Designing a minibinder against a CBS domain-containing protein

The binder covers a largely hydrophobic patch of helices, edged with charged residues, and a nearby strand on a CBS domain-containing protein from Streptococcus agalactiae. At the start, the 86-residue minibinder lays its second helix across the patch and pairs its first strand with the target's. All structures and effects on binding here are computer predictions, not measurements.

Target sequence: MAVLSMIGIIDAKPKVGYFYLGQYHASIGTSHFEKMTVSEIMGIPLTVHQKDSVYDVIVHIFMEDAGCAFILDDDDFLCGVVSRKDLLKTSIGGGDLSKMPIGMVMTRMPHVTTVLENESLFAAADKLVSRKVDSLPVVRHDKQYPEKFKVIGKLSKTILASLFLEIRDY

Starting binder sequence: SLSEEEIKERKKEYIKLGKEALKKGESAMFSLLYEDENGKKKLDLITFPSKKASAKVEKQMKGMTLLAQIAAEEKGLELTRVVFEN

In silico complex, binder last:
């Protein structure tokens, strides 16, 4: 198994750069993550319409291997989110899932935790952990309707984990 | 892949560097991803928090700790957090 390590001396002194890693790269690693924004690493979101059936959304989630779907209204603004776990609970509850619109079971705005494209990775990680969600819609305010959001990406625990573990030992 | 002895040597080196940073009033953080003798996938997070750390440095250490926790959870790694203080 390959060993991956991050060597970081977090220099608090304002006057002097600090190079005691033997390889001269450790302090750059922590600084790099601090400066990274959500837009630099976001993934492609799975989006569906609020009138789509629960059955069709389940199919999309499994076909795309997605952890969640972001739900759009008729104007393509974010109006909700549904996780794979939410859909499992719905399917146990009975009823005809092909006739049930996803809007009936989604977590509805404003109760959807979002992240802006220019937020830091640390801010996004904090939202994932503190709000106990596995994915965040990456959003942008609409220029004509600033209270509305367009979904431009996703940020997930899986994406952040992959990024953290790709740090190379120098 | 690294042997158990190479992993031990790598940890020794990081601990030495982190203790040197603490003596200078600076904080350090290191992580190692490896497979132990029992085949268990481990992520060790070794931290050296200086009492002189600024609020900015404290936020950086918190942020990196959150990322390590997320990585361990998502990849089924056993996270071990070790803290060295002066």
């Amino acid at each position: 198994m390959a060993v991956l390590s991050m060597i970081g001396i977090i220099d608090a002194k304002p006057k002097v750069g600090y190079f005691y890693l033997g390889q001269y790269h450790a302090s750059i690693g922590t600084s790099h993550f601090e400066k990274m924004t959500v837009s630099e690493i976001m993934g492609i979101p799975l989006t569906v319409h609020q009138k789509d059936s629960v059955y069709d959304v389940i199919v999309h989630i499994f076909m795309e291997d997605a952890g969640c779907a972001f739900i759009l209204d008729d104007d393509d603004f974010l109006c909700g989110v549904v996780s794979r776990k939410d859909l499992l609970k719905t399917s146990i509850g009975g009823g005809d899932l092909s006739k049930m619109p996803i809007g009936m079971v989604m977590t509805r705005m404003p109760h959807v935790t979002t992240v802006l494209e220019n937020e830091s990775l640390f801010a996004a990680a904090d939202k994932l952990v503190s709000r106990k969600v596995d994915s965040l819609p990456v959003v942008r305010h609409d220029k004509q309707y600033p209270e509305k959001f367009k979904v431009i990406g996703k940020l997930s625990k899986t994406i952040l984990a992959s990024l953290f573990l790709e740090i190379r030992d120098y | 892949s690294l042997s158990e002895e190479e992993i031990k040597e790598r940890k020794k080196e990081y601990i030495k560097l982190g203790k040197e940073a603490l003596k200078k009033g600076e904080s350090a953080m290191f992580s190692l991803l490896y497979e132990d003798e029992n085949g268990k996938k481990k992520l060790d997070l070794i931290t050296f928090p200086s009492k002189k750390a600024s609020a900015k440095v404290e936020k950086q250490m918190k942020g990196m700790t959150l990322l390590a926790q997320i990585a361990a959870e998502e990849k089924g790694l056993e996270l071990t957090r070790v803290v060295f203080e002066n």

Each step mutates the working design, the best binder so far, and is judged against it.

The first step puts threonine in place of Glu73, which forms a salt bridge from the binder's second helix to the target's Lys157. What does this do to predicted binding? It weakens it greatly, and the starting design stays. The variant has no reliable pose to inspect, but threonine is short, uncharged and poorly suited to helices, so losing the bridge and unsettling the helix are both plausible causes.

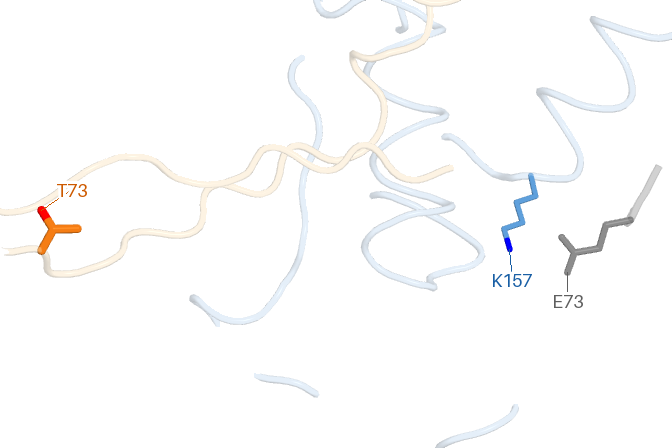
Threonine in place of Glu73 near the target's Lys157, overlaid on the earlier pose, with the old side chain gray, the new one orange and target residues blue. Only one of the repeated predictions is pictured each time, with dashes for its possible hydrogen bonds; the text follows the consensus of the predictions, so the two can differ.

Next come phenylalanine in place of Leu33 and glutamate in place of Gln69. Leu33, on the binder's first strand, touches the target's Leu4 and shares a backbone hydrogen bond with it, while helical Gln69 has no stable contact. Does the pair do anything to binding at all? Yes, it is predicted to strengthen it, and both mutations enter the working design. The binder shifts, and neither new residue holds a steady contact, so the contacts do not explain the gain.

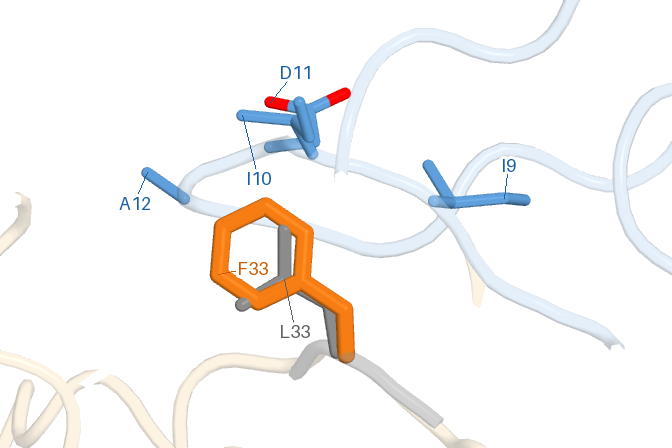
Phenylalanine in place of Leu33, with the old binder overlaid on the new pose, near target residues Ile9 to Ala12.

Does tyrosine in place of Phe33, with threonine in place of Val57 in the second helix, improve binding? Neither old residue has a lasting hold on the target. The predicted result is roughly neutral, and the pair is dropped. Tyr33 reaches the target's Met1 and Leu165, while Thr57 touches Ile10 and hydrogen-bonds to Asp11. Extra contacts need not pay, perhaps because hydroxyl groups give up water to make them.

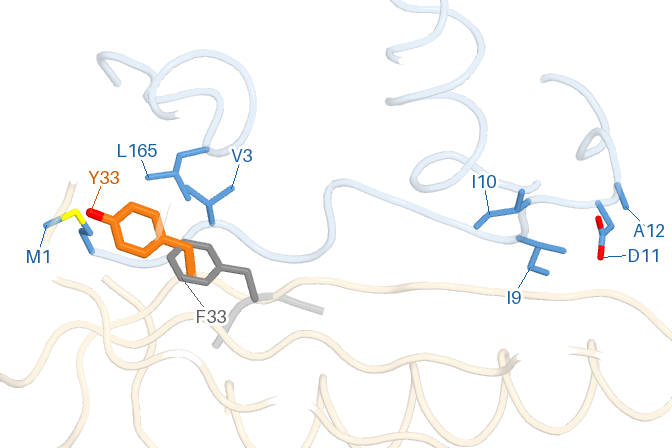
Tyrosine in place of Phe33, with target residues including Met1, Ile10, Asp11 and Leu165.

The binder's Gln60, in the second helix, lies against the target's Glu34 and hydrogen-bonds to it. Would a variant with isoleucine in its place bind less well? No, it is predicted to bind better, and it becomes the working design. Ile60 gives up the hydrogen bond but touches Ile10, Thr30 and Phe122 as well as Glu34, so a hydrophobic side chain probably fits this partly greasy site better. The binder's Arg10 and Tyr14 also gain polar contacts with the target's Asp169.

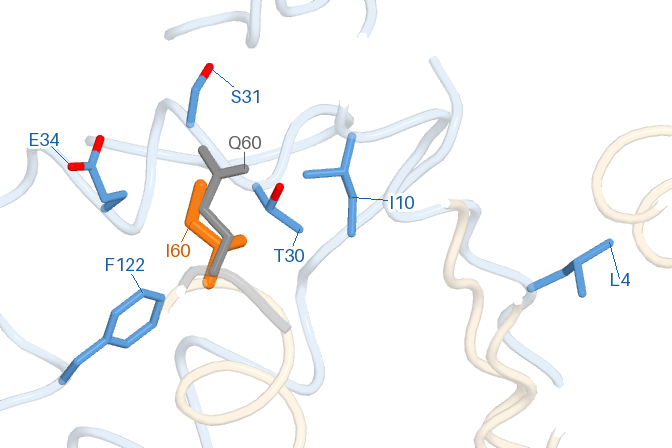
Isoleucine in place of Gln60, with target residues including Ile10, Thr30, Glu34 and Phe122.

Now take leucine in place of Val57 and valine in place of Ile70. In the current pose Val57 touches the target's Ile10 and Asp11, and Ile70 sits among Ala125, Val129, Lys157 and Leu160. Does the pair favor binding or disfavor it? The prediction disfavors it, so neither is kept. The binder moves, Leu57 finds no stable partner, and Val70 retains only Lys157. Valine may be too short for this hydrophobic site, though either mutation could be responsible.

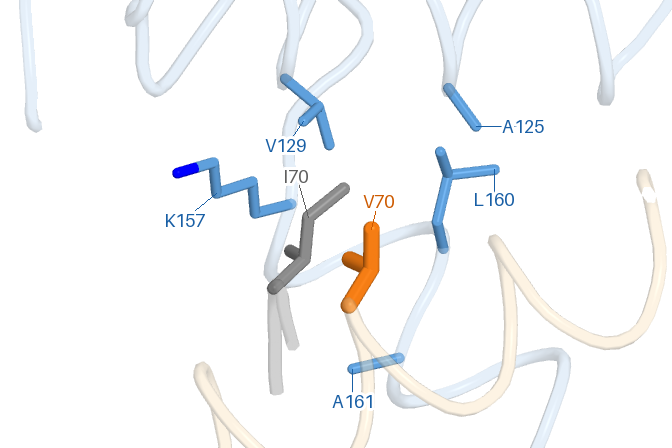
Valine in place of Ile70, with the target's Ala125, Val129, Lys157, Leu160 and Ala161.

Lys56, in the binder's second helix, only grazes the target's Glu34. What does arginine in its place do to binding? It strengthens predicted binding and is carried forward. Arg56 lies against Glu34 and forms a salt bridge with it. The charge is unchanged, so arginine's longer reach and broad guanidinium group are the likely advantage.

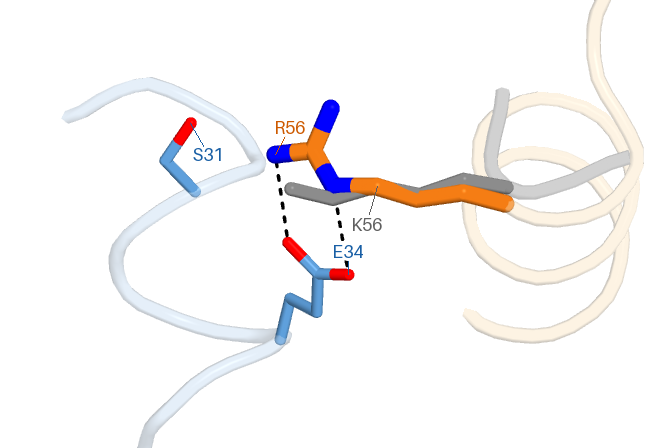
Arginine in place of Lys56, with the target's Ser31 and Glu34.

Does asparagine in place of Leu66, which rests on the target's Ala125, Asp126 and Val129, do anything to binding at all? Yes, it weakens it in the prediction, and leucine stays. Asn66 keeps only Val129. A short polar amide probably covers this stretch of target helix less well than leucine does.

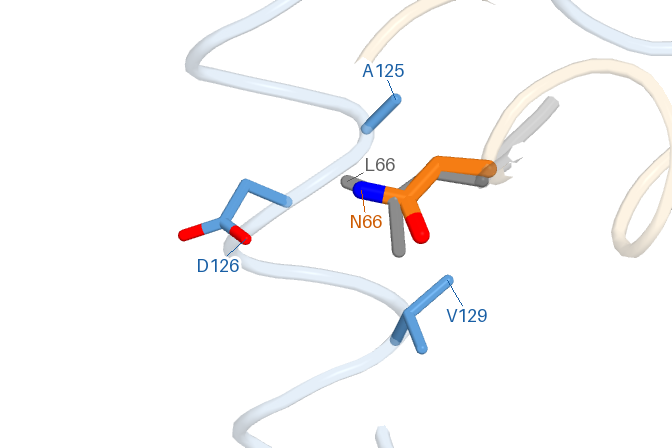
Asparagine in place of Leu66, with the target's Ala125, Asp126 and Val129.

Leu2, in the binder's opening loop, touches the target's Val3. Does methionine in its place improve binding? No, the modelled effect is roughly neutral, and the working design is unchanged. Met2 touches the same valine, which suggests that either hydrophobic side chain serves at this edge.

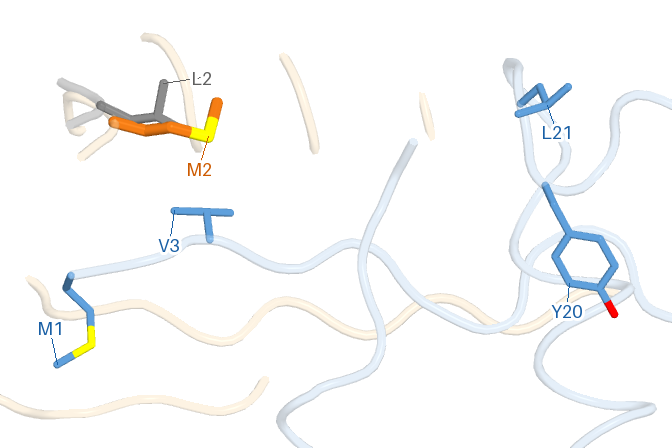
Methionine in place of Leu2, with the target's Met1, Val3, Tyr20 and Leu21.

The next step puts glutamate in place of Lys12 in the first helix and isoleucine in place of Glu58 in the second. Neither old residue has a stable target contact. Would this variant bind less well? No, it is expected to bind about as well, and it is set aside. The new residues also stay clear of the target, which may be why such different chemistry matters so little.

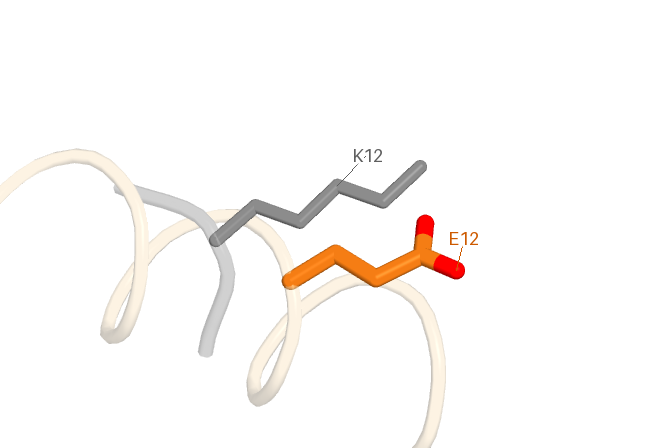
Glutamate in place of Lys12, with no target residue near enough to draw.

Methionine in place of Leu2 returns, now with valine in place of Ser31. Leu2 touches the target's Val3, while Ser31, on the binder's first strand, brushes Leu4, Ser5, Met6 and Phe164. Does this favor binding or disfavor it? The prediction favors it, and both mutations are kept. Met2 has no steady contact, but Val31 settles against Phe164, and the binder's Phe33 trades the target's Leu4 for Arg168. Since methionine alone was neutral, valine is the likelier cause: it suits a strand and offers the aromatic ring a nonpolar surface.

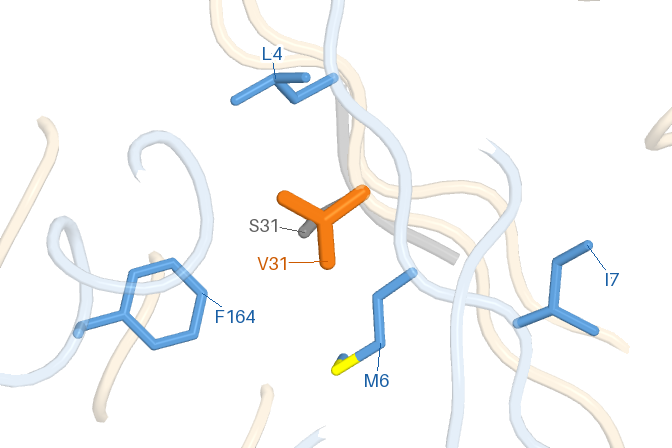
Valine in place of Ser31, with the target's Leu4, Met6, Ile7 and Phe164.

Ala68, in the second helix, also touches the target's Phe164. What does valine in its place do to binding? It weakens computed binding, so alanine remains. Val68 still meets Phe164, but the binder shifts, and contacts gained along the target's strand do not make up the difference. The branched side chain may crowd the ring, and it is less comfortable in a helix.

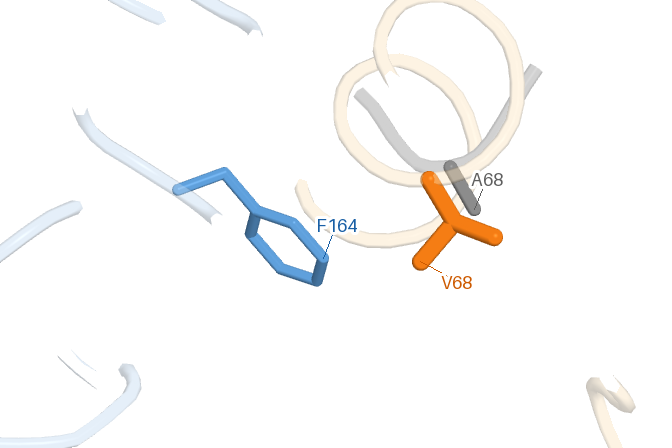
Valine in place of Ala68, with the target's Phe164.

Consider tryptophan in place of Phe30 and aspartate in place of Glu74. From the binder's strand, Phe30 touches the target's Met6 and Ile7. From its second helix, Glu74 touches Lys157, Thr158 and Ala161, hydrogen-bonds to Thr158, and lies near the like-charged Asp134. Do these mutations do anything to binding at all? Yes, they are predicted to weaken it, and both are discarded. In a shifted pose, Trp30 exchanges Ile7 for Gly8, and Asp74 keeps the hydrogen bond but loses Lys157. Tryptophan's bulk or aspartate's shorter reach could be the cause.

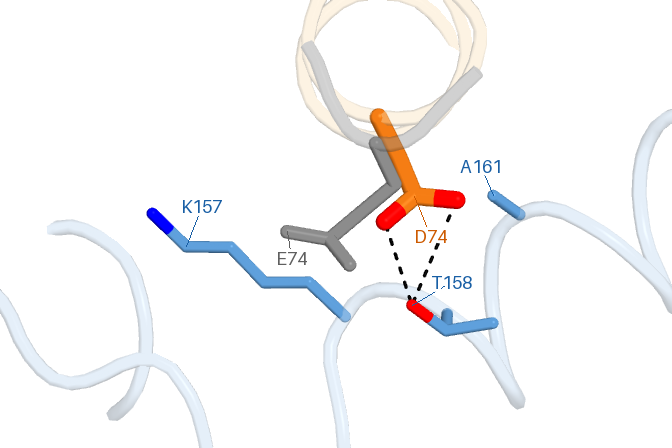
Aspartate in place of Glu74, with the target's Lys157, Thr158 and Ala161.

By now the binder's Phe33 lies against the target's Phe164, Leu165 and Arg168, and Ala68 still touches Phe164. Does isoleucine in place of Phe33, with valine in place of Ala68, improve binding? No, predicted binding gets worse, and the pair is dropped. Ile33 only skims Leu165, Val68 stays on Phe164, and Val31 loses that ring. Valine at 68 was already unfavorable alone, so the cost of removing the aromatic side chain is uncertain.

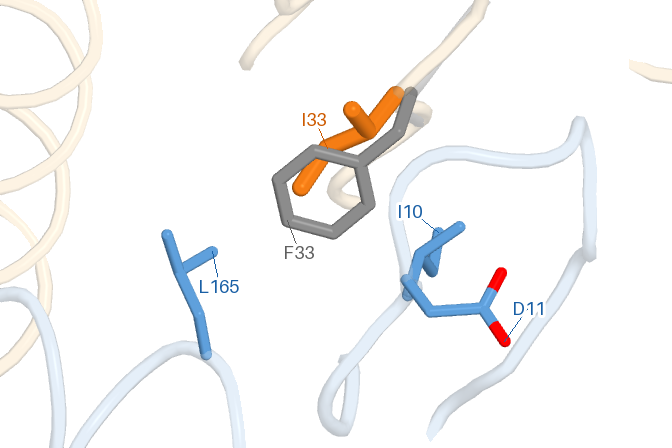
Isoleucine in place of Phe33, with the old binder overlaid on the new pose and the target's Ile10, Asp11 and Leu165.

Lys75, late in the second helix, touches the target's Ala161 and Leu165. Would a variant with asparagine in its place bind less well? No, about as well by prediction, and lysine is retained. The binder shifts and Asn75 keeps only Leu165, suggesting that neither lysine's length nor its charge is essential here.

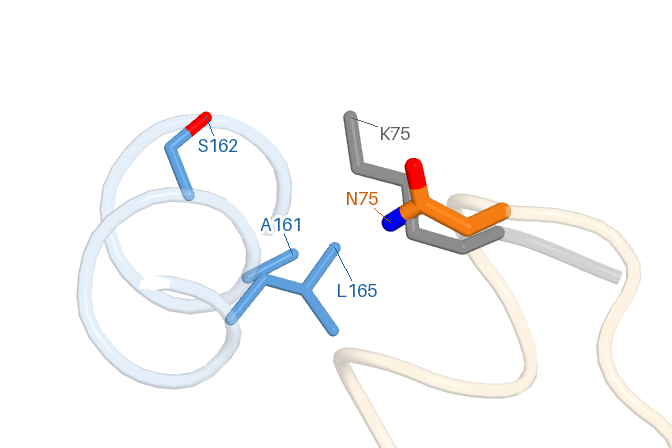
Asparagine in place of Lys75, with the target's Ala161, Ser162 and Leu165.

Val57 has no steady target contact in the present working design. Does threonine in its place, this time alone, favor binding or disfavor it? It disfavors predicted binding and is not kept. Thr57 finds no partner either, and Phe33 loses the target's Arg168. The contacts offer no clear cause, but the neutral result seen earlier, alongside Tyr33, shows that context can matter.

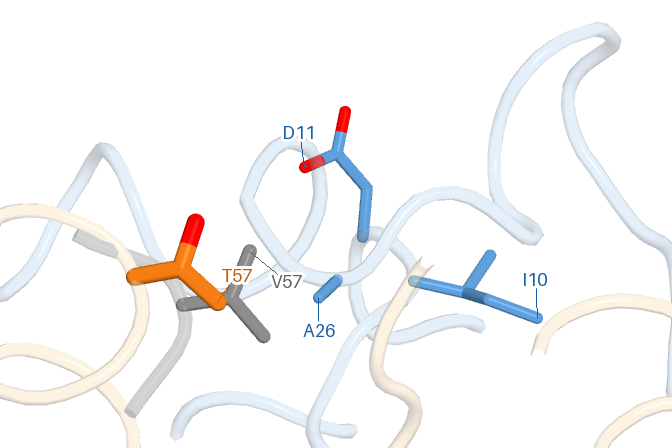
Threonine in place of Val57, with the target's Ile10, Asp11 and Ala26.

Met2 and Ser27 lie in binder loops, both without stable target contacts. What do lysine in place of Met2 and arginine in place of Ser27 do to binding? They weaken it in the model, and the working design stands. The pose changes, Lys2 remains unengaged, and Arg27 just brushes the target's Ile9, Ile10 and Asp11. Neither new charge gains a salt bridge, though that hardly explains the loss.

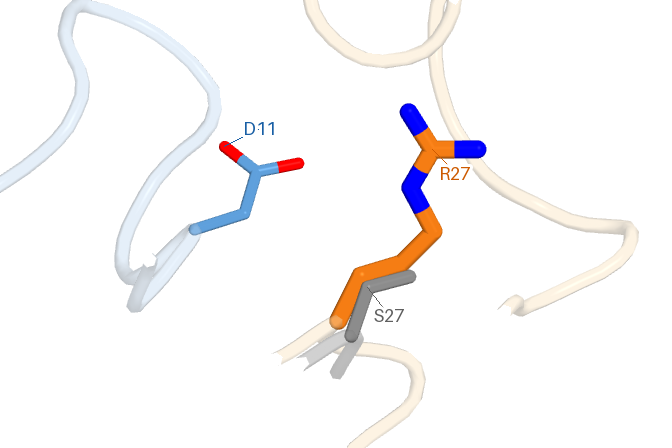
Arginine in place of Ser27, with the target's Asp11.

The best design overall carries Met2, Val31, Phe33, Arg56, Ile60 and Glu69. It is predicted to bind far better than the start, with a confidently modelled interface.

Final binder sequence: SMSEEEIKERKKEYIKLGKEALKKGESAMFVLFYEDENGKKKLDLITFPSKKASARVEKIMKGMTLLAEIAAEEKGLELTRVVFEN

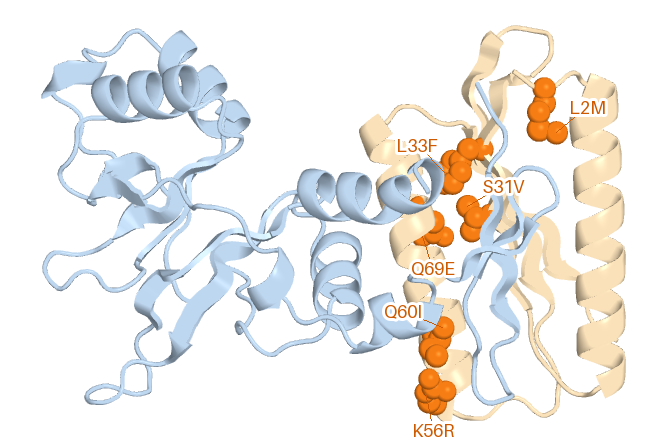
The whole final complex, with the target pale blue, the binder pale orange and side chains that differ from the start as orange spheres.

For this target, the predictions favor a helix with a hydrophobic face and charged edges. Binder Leu66 and Ile70 cover the target's Ala125 and Val129, and Ile60 meets Thr30 and Glu34. Met64 and Leu67, never varied here, lie against Phe33, Phe122 and Phe164. Around the target's Phe164, the favored arrangement is a small alanine at binder position 68, with Val31 and Phe33 reaching in from the strand. That strand also pairs with the target's Gly8 through the backbone of Met29 and sets Phe30 against Met6 and Ile7.

At the edges, the predictions favor long charged side chains: binder Arg56 for the target's Glu34, Glu73 for Lys157, and probably Glu74 beside Lys157 and Thr158. Binder positions 12, 58 and 75 appear tolerant. The predictions argue most strongly against threonine at 73, and also against a short polar residue at 66, added bulk at 68, threonine alone at 57 and, less certainly, a shorter side chain at 70.